Interviewer: The target is deoxyribose-phosphate aldolase from Desulfotalea psychrophila: MNTIISPKEIALYIDHTLLKPEASPAAIRTLCAEAREYSFKTVCVNSCYVPLCVEELQACPVDVCSVVGFPLGAMLSSAKAYEAKLAVAAGADEIDMVINIGLLKAGELEAVRADIETVFAACGEADLKVIIETGLLSDAEKKSVCQICKEVGVAFVKTSTGFGHGGATVADVELMRAVVGERCKVKASGGVRNLADARALIAAGANRIGASAGIAIVNGEEVPPSR

The starting design is a 68-residue minibinder: DYLMREIKKEYKKLEKFLENAVRKGDARLAKEVAEVLINAKRSPKQHPEKLEKILNDLKGAVAYLRSQ

The two are predicted to dock like this:
Amino acid sequence: MNTIISPKEIALYIDHTLLKPEASPAAIRTLCAEAREYSFKTVCVNSCYVPLCVEELQACPVDVCSVVGFPLGAMLSSAKAYEAKLAVAAGADEIDMVINIGLLKAGELEAVRADIETVFAACGEADLKVIIETGLLSDAEKKSVCQICKEVGVAFVKTSTGFGHGGATVADVELMRAVVGERCKVKASGGVRNLADARALIAAGANRIGASAGIAIVNGEEVPPSR
Amino acid sequence: DYLMREIKKEYKKLEKFLENAVRKGDARLAKEVAEVLINAKRSPKQHPEKLEKILNDLKGAVAYLRSQ
């Protein structure tokens, strides 16, 4: 029997996200203050803002998540790993990486695995989430890369970057959950705009929600589509 | 530094209680755990000089939930 999760409970699933390239330090400070006020799980930022988030969240158990190799994933594995290492050294608690999508579509599964392993090793004690960019993948490709993530033992498989290739769907969360079972958690991100979406994704098996509209979600509001 | 690390450890225990309650469909327990997590997050942010009290409150909450 599924439990209808409340807005206050949903807040604890939210990675409060600001990844726009034009994001300013002032906007990041506002993000941190909002995460504190609404009790969000983390703030999710580009790596250059990790030190600022750590400073703003001193004496506060809101975690800091950094993206690496984001959003394209088409960087050298050593470059992604070095970004992860530096973000963790600066105080990031979680790392979100993007896979090499082109290598996955080419069927280069050992190269995809090696890329994930290289970044995973660089994360140390930080949890690694692996963005597969579901909107660019077939179901077979989704299953293959989720199986790799399960075997490597990463903390999460994550749906989408939110950068132009569709967002989280219930069908994709269900597929990803089915592949990884209890070995990985699932983060749904991209286009999560309201309370109903968040509820549906959590009911489908999401353990984390990545959203820039977190406040609207927990207030039961609608956010217009991004232009 | 030490107190924040210990606080985060207690948070992780509470988060596991929340995840389990949601998975089992135990709405009452999920609500109780969520309220503990929310209150603890707001308290540390507003009163950083009281970290030791916050840690003790979190340990008490974990002990109470384990006794349920």

Designer: Every structure and every effect on binding here is a computed prediction, not a measurement.

Interviewer: How does binding shift, if at all, with E35→N and K45→Q in the binder?

Designer: It is predicted to shift sharply downward, so the start remains the incumbent. On binder helix 2, K45 lies against target R36 and C60, while E35 has no steady partner. The variant cannot be placed reliably, and this step cannot separate the two substitutions.

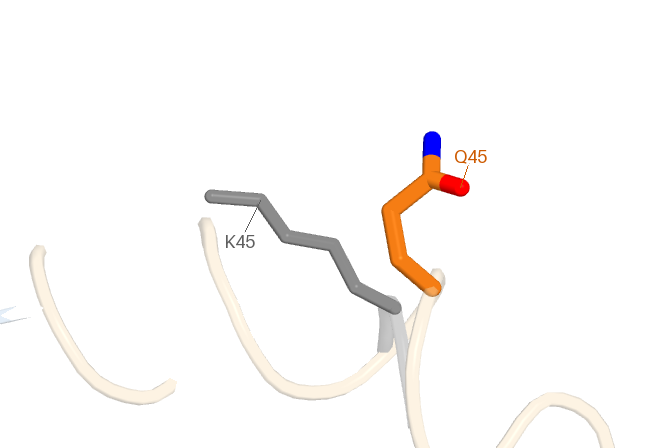
K45→Q, with the old side chain gray and the new one orange; target residues, where drawn, are blue. Each close-up shows one of several predicted models, with close polar atoms joined by dashes; only those that persist from model to model count as bonds in the text.

Interviewer: Do Y11→I and L37→W improve binding?

Designer: No, they make predicted binding worse, and both are dropped. Y11 on binder helix 1 rests on target P61, and L37 on helix 2 meets target L12. Afterward the pose is uncertain. Tryptophan may be too bulky there, though either substitution could be responsible.

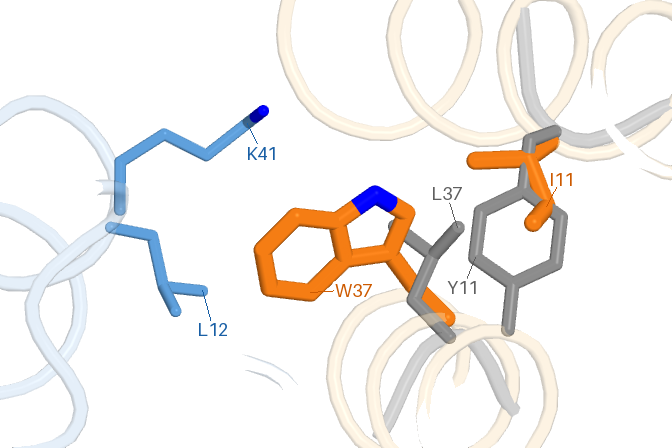
L37→W and Y11→I, with target L12 and K41.

Interviewer: Summarise the consequence of E35→N alone.

Designer: Essentially unaltered binding in the prediction, so the incumbent stays. Neither side chain holds a steady target contact. That suggests the earlier drop involves K45→Q, alone or in combination.

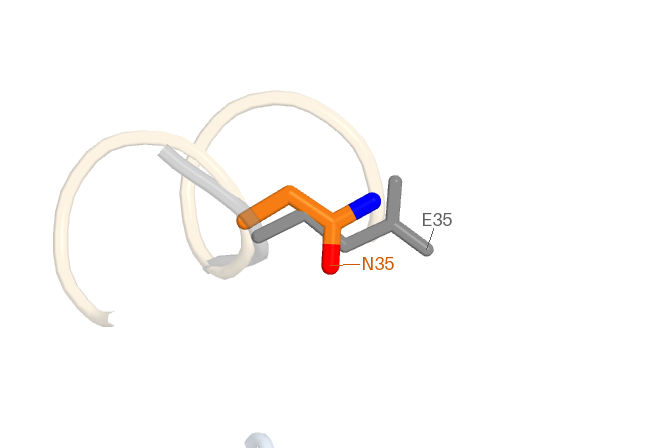
E35→N on the binder.

Interviewer: Tell me whether L37→E and R42→Y affect binding.

Designer: They seem to: modelled binding weakens, and neither is kept. Binder R42 only grazes target R36, E37 and S39, whereas L37 sits on target L12. No dependable pose remains. A charge beside that leucine is plausibly costly, but the tyrosine may contribute.

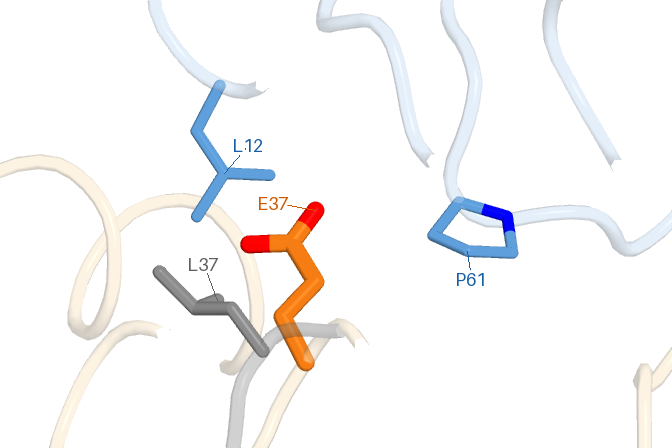
L37→E, with target L12 and P61.

Interviewer: Which way does binding move with K31→E and L37→I?

Designer: Upward, by prediction, making this the incumbent. Binder E31 keeps the backbone hydrogen bond to target E9, and I37 still meets target L12. Binder L18 gains target Y13, while I38 loses target S39. Isoleucine preserves the hydrophobic contact, but these small differences don't clearly explain the gain.

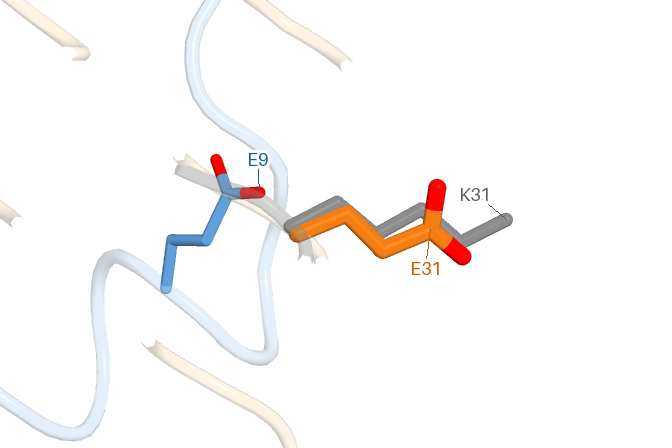
K31→E, with target E9.

Interviewer: Do K8→D and G25→Y help?

Designer: No, expected binding is far worse, and both are discarded. Binder K8, on helix 1, forms salt bridges with target D63 and D93; loop residue G25 brushes target T3. The variant has no trustworthy placement, possibly because aspartate repels those two acids.

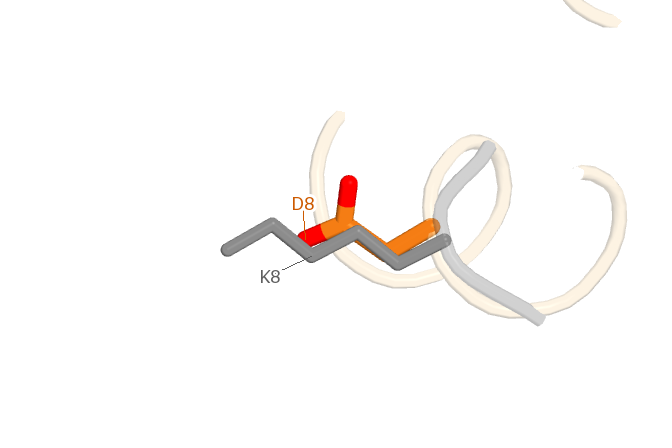
K8→D on the binder.

Interviewer: Sum up the effect of K12→R and K41→T.

Designer: Little change in predicted binding, so neither is adopted. On binder helix 1, arginine preserves the salt bridge to target D127. On helix 2, threonine trades lysine's hydrogen bond to the target F40 backbone for one to target S39, and still touches target P61. Both look like workable stand-ins.

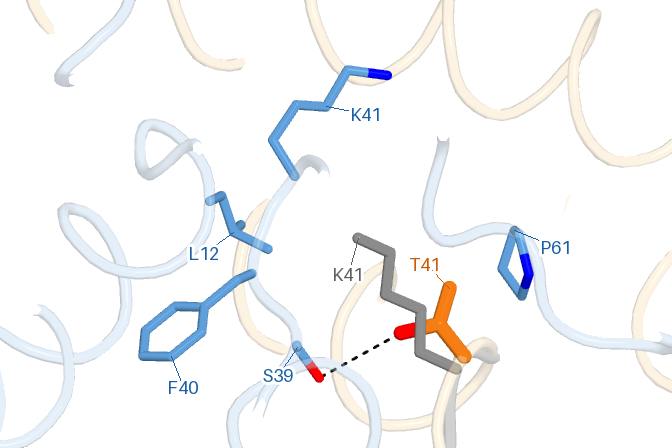
Binder K41→T, with target L12, S39, F40, K41 and P61.

Interviewer: Do Y11→L and K45→Y affect binding?

Designer: They seem to: computed binding weakens greatly, and the incumbent stands. Its Y11 covers target P61, and its K45 touches target A59 and hydrogen-bonds to the target E56 backbone. With the new pose unresolved, the contacts cannot assign blame.

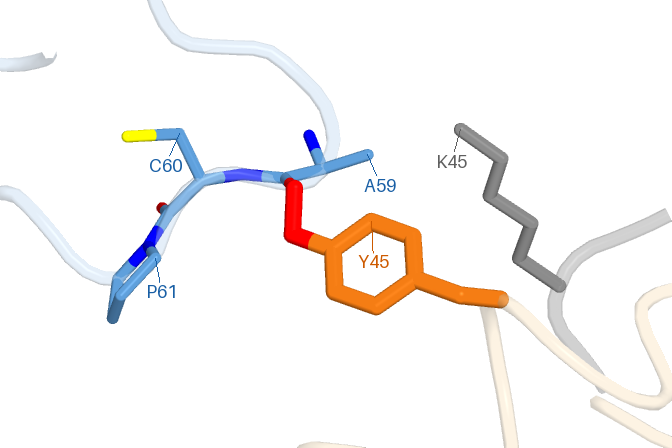
K45→Y, with target A59, C60 and P61.

Interviewer: How does binding shift with K8→Q and A30→Y?

Designer: Steeply downward in the prediction, so both are rejected. Binder A30, on helix 2, only skims target E9, and tyrosine might crowd it. Glutamine also cannot make binder K8's salt bridges. Both steps removing that positive charge leave the pose uncertain, which suggests it matters, though neither isolates it.

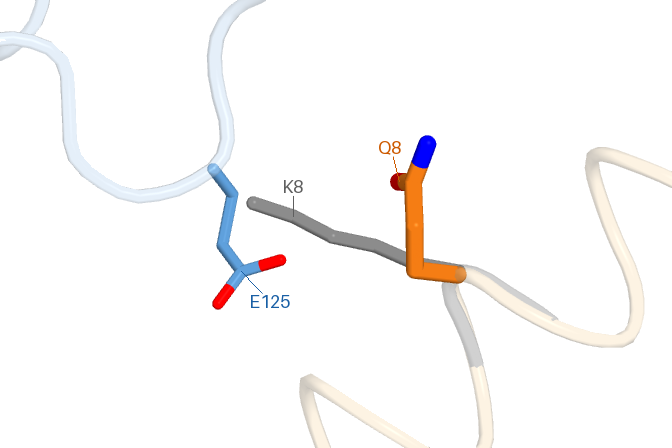
Binder K8→Q, with target E125.

Interviewer: Do E15→Y and L51→V improve binding?

Designer: No, modelled binding is slightly worse, and neither stays. On binder helix 1, tyrosine lies against target L12 and K41 but gives up glutamate's salt bridge to that lysine. Bridges to target D63 and D127 also go, perhaps outweighing a new one to target E182. Position 51, on binder helix 3, has no steady contact either way.

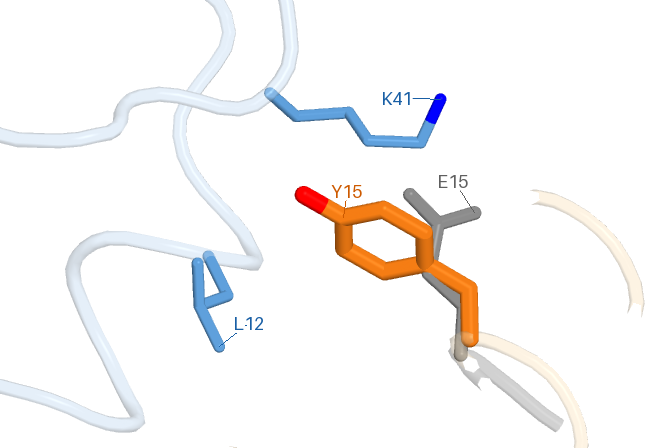
E15→Y, with target L12 and K41.

Interviewer: Summarise the consequence of Y11→L with K45→Q.

Designer: Greatly reduced predicted binding, so the incumbent holds. Both binder positions normally touch the target loop carrying A59 and P61, and the variant finds no convincing pose. Leucine at 11 now features in two large drops, which makes it suspect without proving it responsible.

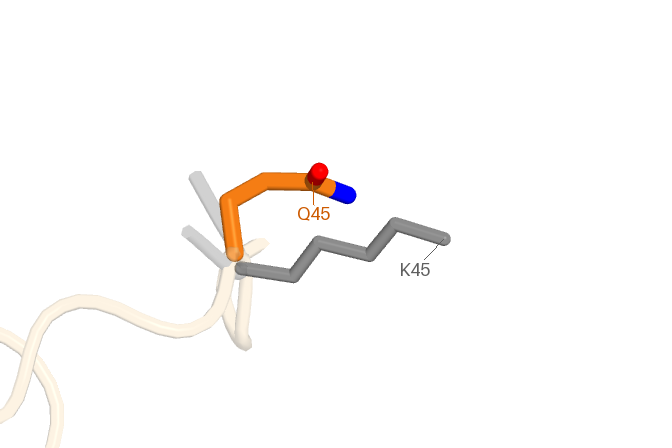
K45→Q on the binder.

Interviewer: Tell me whether E32→K and K45→M affect binding.

Designer: They don't appear to in the prediction, and neither is retained. Binder position 32, on helix 2, has no steady partner before or after. Methionine settles against target R36, A59 and C60, removing a positive charge near that arginine. Losses elsewhere, including the salt bridge to target D93, may offset this.

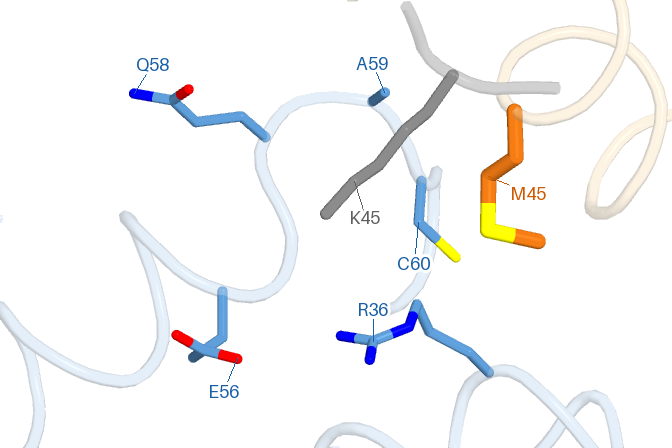
K45→M, with target R36, E56, Q58, A59 and C60.

Interviewer: Does binding shift with G25→D and I38→R?

Designer: It is predicted to shift downward, so both are dropped. Binder D25 hydrogen-bonds to the target I4 backbone. On helix 2, R38 keeps isoleucine's contacts with target K8 and L12 and adds a hydrogen bond to that lysine's backbone. But the binder moves, and its M4 leaves target A59 and C60. The new bonds may not repay that displacement.

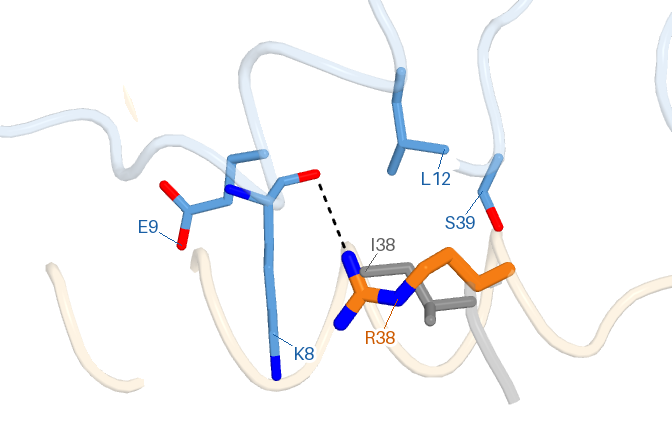
I38→R, with target K8, E9, L12 and S39.

Interviewer: Do E15→Q and K45→Q improve binding?

Designer: Yes, by prediction, and this becomes the incumbent. Binder Q15 exchanges the salt bridge with target K41 for a hydrogen bond to the target L12 backbone, still leaning on the lysine. Binder Q45 touches target C60 and bonds backbone to backbone with target A59. Less repulsion from target R36 might help, but K45→Q also appears in two large drops, so its company seems to matter.

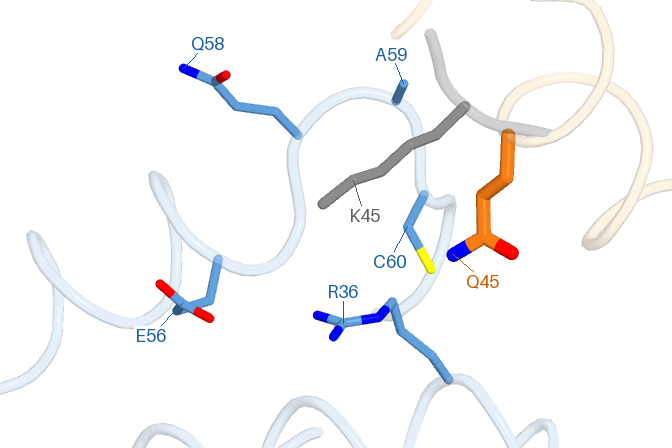
K45→Q, with target R36, E56, Q58, A59 and C60.

Interviewer: What is the consequence of E19→W and E35→Q?

Designer: Much weaker expected binding, so neither is kept. Binder E19, on helix 1, touches target Y13, forms a salt bridge with target K185 and hydrogen-bonds to target N207. Binder E35 hardly reaches target K8. The pose becomes unreliable, and losing E19's polar contacts is the likelier cause.

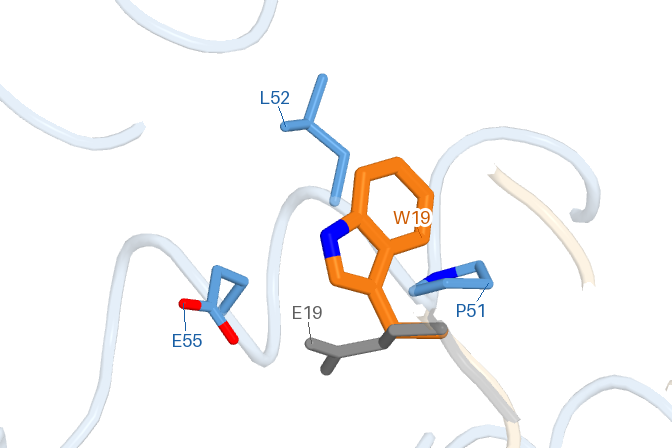
E19→W, with target P51, L52 and E55.

Interviewer: Tell me whether G25→Y and Q45→M make a difference.

Designer: They don't appear to change computed binding, and the incumbent remains. Binder Y25 lies on target N2 and T3, which glycine only brushes. Binder M45 meets target R36 and C60 but lacks the backbone bond to target A59. Added contact need not mean a better design.

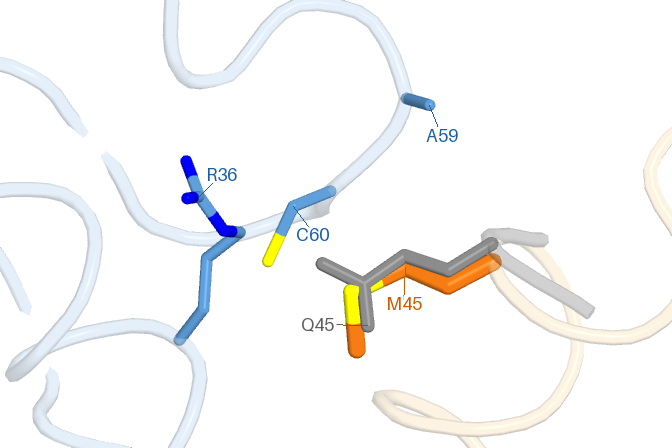
Q45→M, with target R36, A59 and C60.

Interviewer: How does binding shift with Y11→I alone?

Designer: Strongly upward in the prediction, giving a new incumbent. Isoleucine rests on target P61 as tyrosine does, and binder I7 now joins it. A compact, beta-branched side chain may let helix 1 fit that proline more closely. The earlier loss with Y11→I may therefore reflect L37→W or the different surrounding sequence.

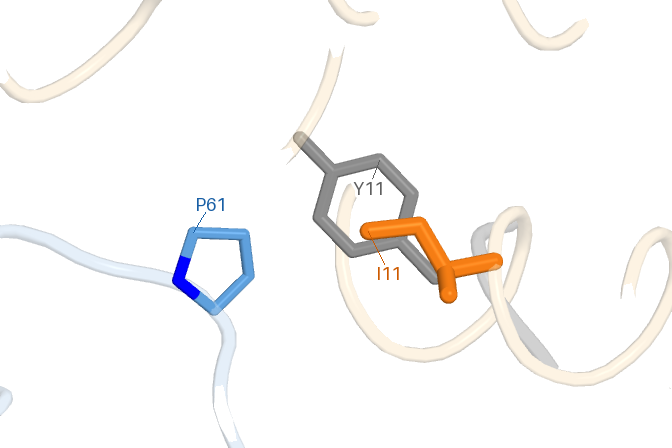
Y11→I, with target P61.

Interviewer: Do K16→D and E35→N improve binding?

Designer: Yes, slightly, as modelled, and both are carried forward. Neither old residue has a steady partner. Now D16, on binder helix 1, forms a salt bridge with target K185, and N35 hydrogen-bonds to target K8, though the bridge to target D63 is lost. E35→N alone is neutral in the starting design, but that doesn't settle the credit here.

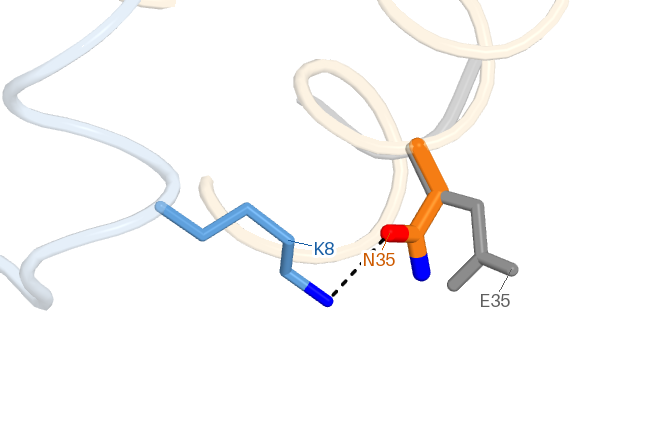
E35→N, with target K8.

Interviewer: Summarise the effect of I38→Y and P44→A.

Designer: Roughly unaltered predicted binding, so neither is adopted. Tyrosine keeps the contacts with target K8 and L12, adding target S39 and a bond to that lysine's backbone. Alanine rests on target P61, which the binder's proline only grazes. Binder K41 loses its bond to the target S39 backbone, so gains and losses may cancel.

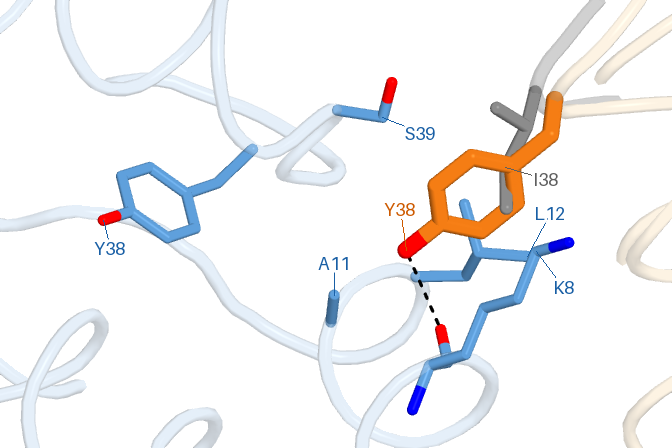
Binder I38→Y, with target K8, A11, L12, Y38 and S39.

Interviewer: Which design is best overall?

Designer: The incumbent carrying Y11→I, E15→Q, K16→D, K31→E, E35→N, L37→I and K45→Q, predicted to bind far better than the start: DYLMREIKKEIKKLQDFLENAVRKGDARLAEEVANVIINAKRSPQQHPEKLEKILNDLKGAVAYLRSQ

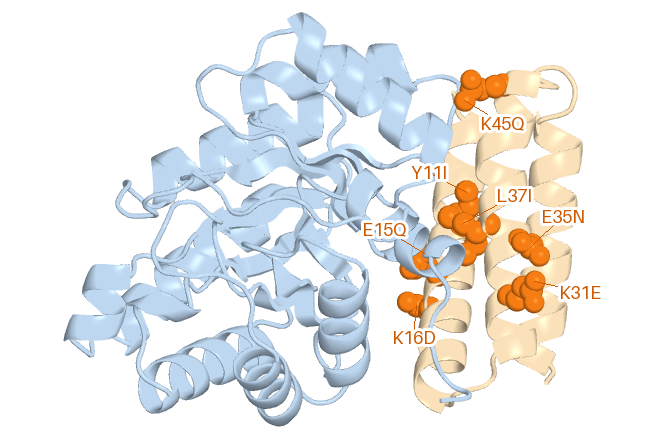
The final complex, target pale blue and binder pale orange, with side chains that differ from the start as orange spheres.

Interviewer: What does this target want from a binder?

Designer: The predictions favor covering two hydrophobic patches. Target P61 takes binder M4, I7 and I11, with isoleucine at 11 the clearest single gain. Target L12 takes binder L18, I37 and I38, and tyrosine is tolerated at 38.

Around these, they favor complementary charges: binder K8 facing target D93, lysine or arginine at 12 facing target D127, and acids at 16 and 19 facing target K185. Neutral polar residues suit binder positions 15, 35 and 45, although the results at 35 and 45 vary with context, and 41 accepts a hydrogen-bonding lysine or threonine.

They disfavor removing the binder's charge at 8 or 19, and placing leucine at 11, tryptophan or glutamate at 37, or arginine at 38. Each of those cautions is inferred from paired substitutions.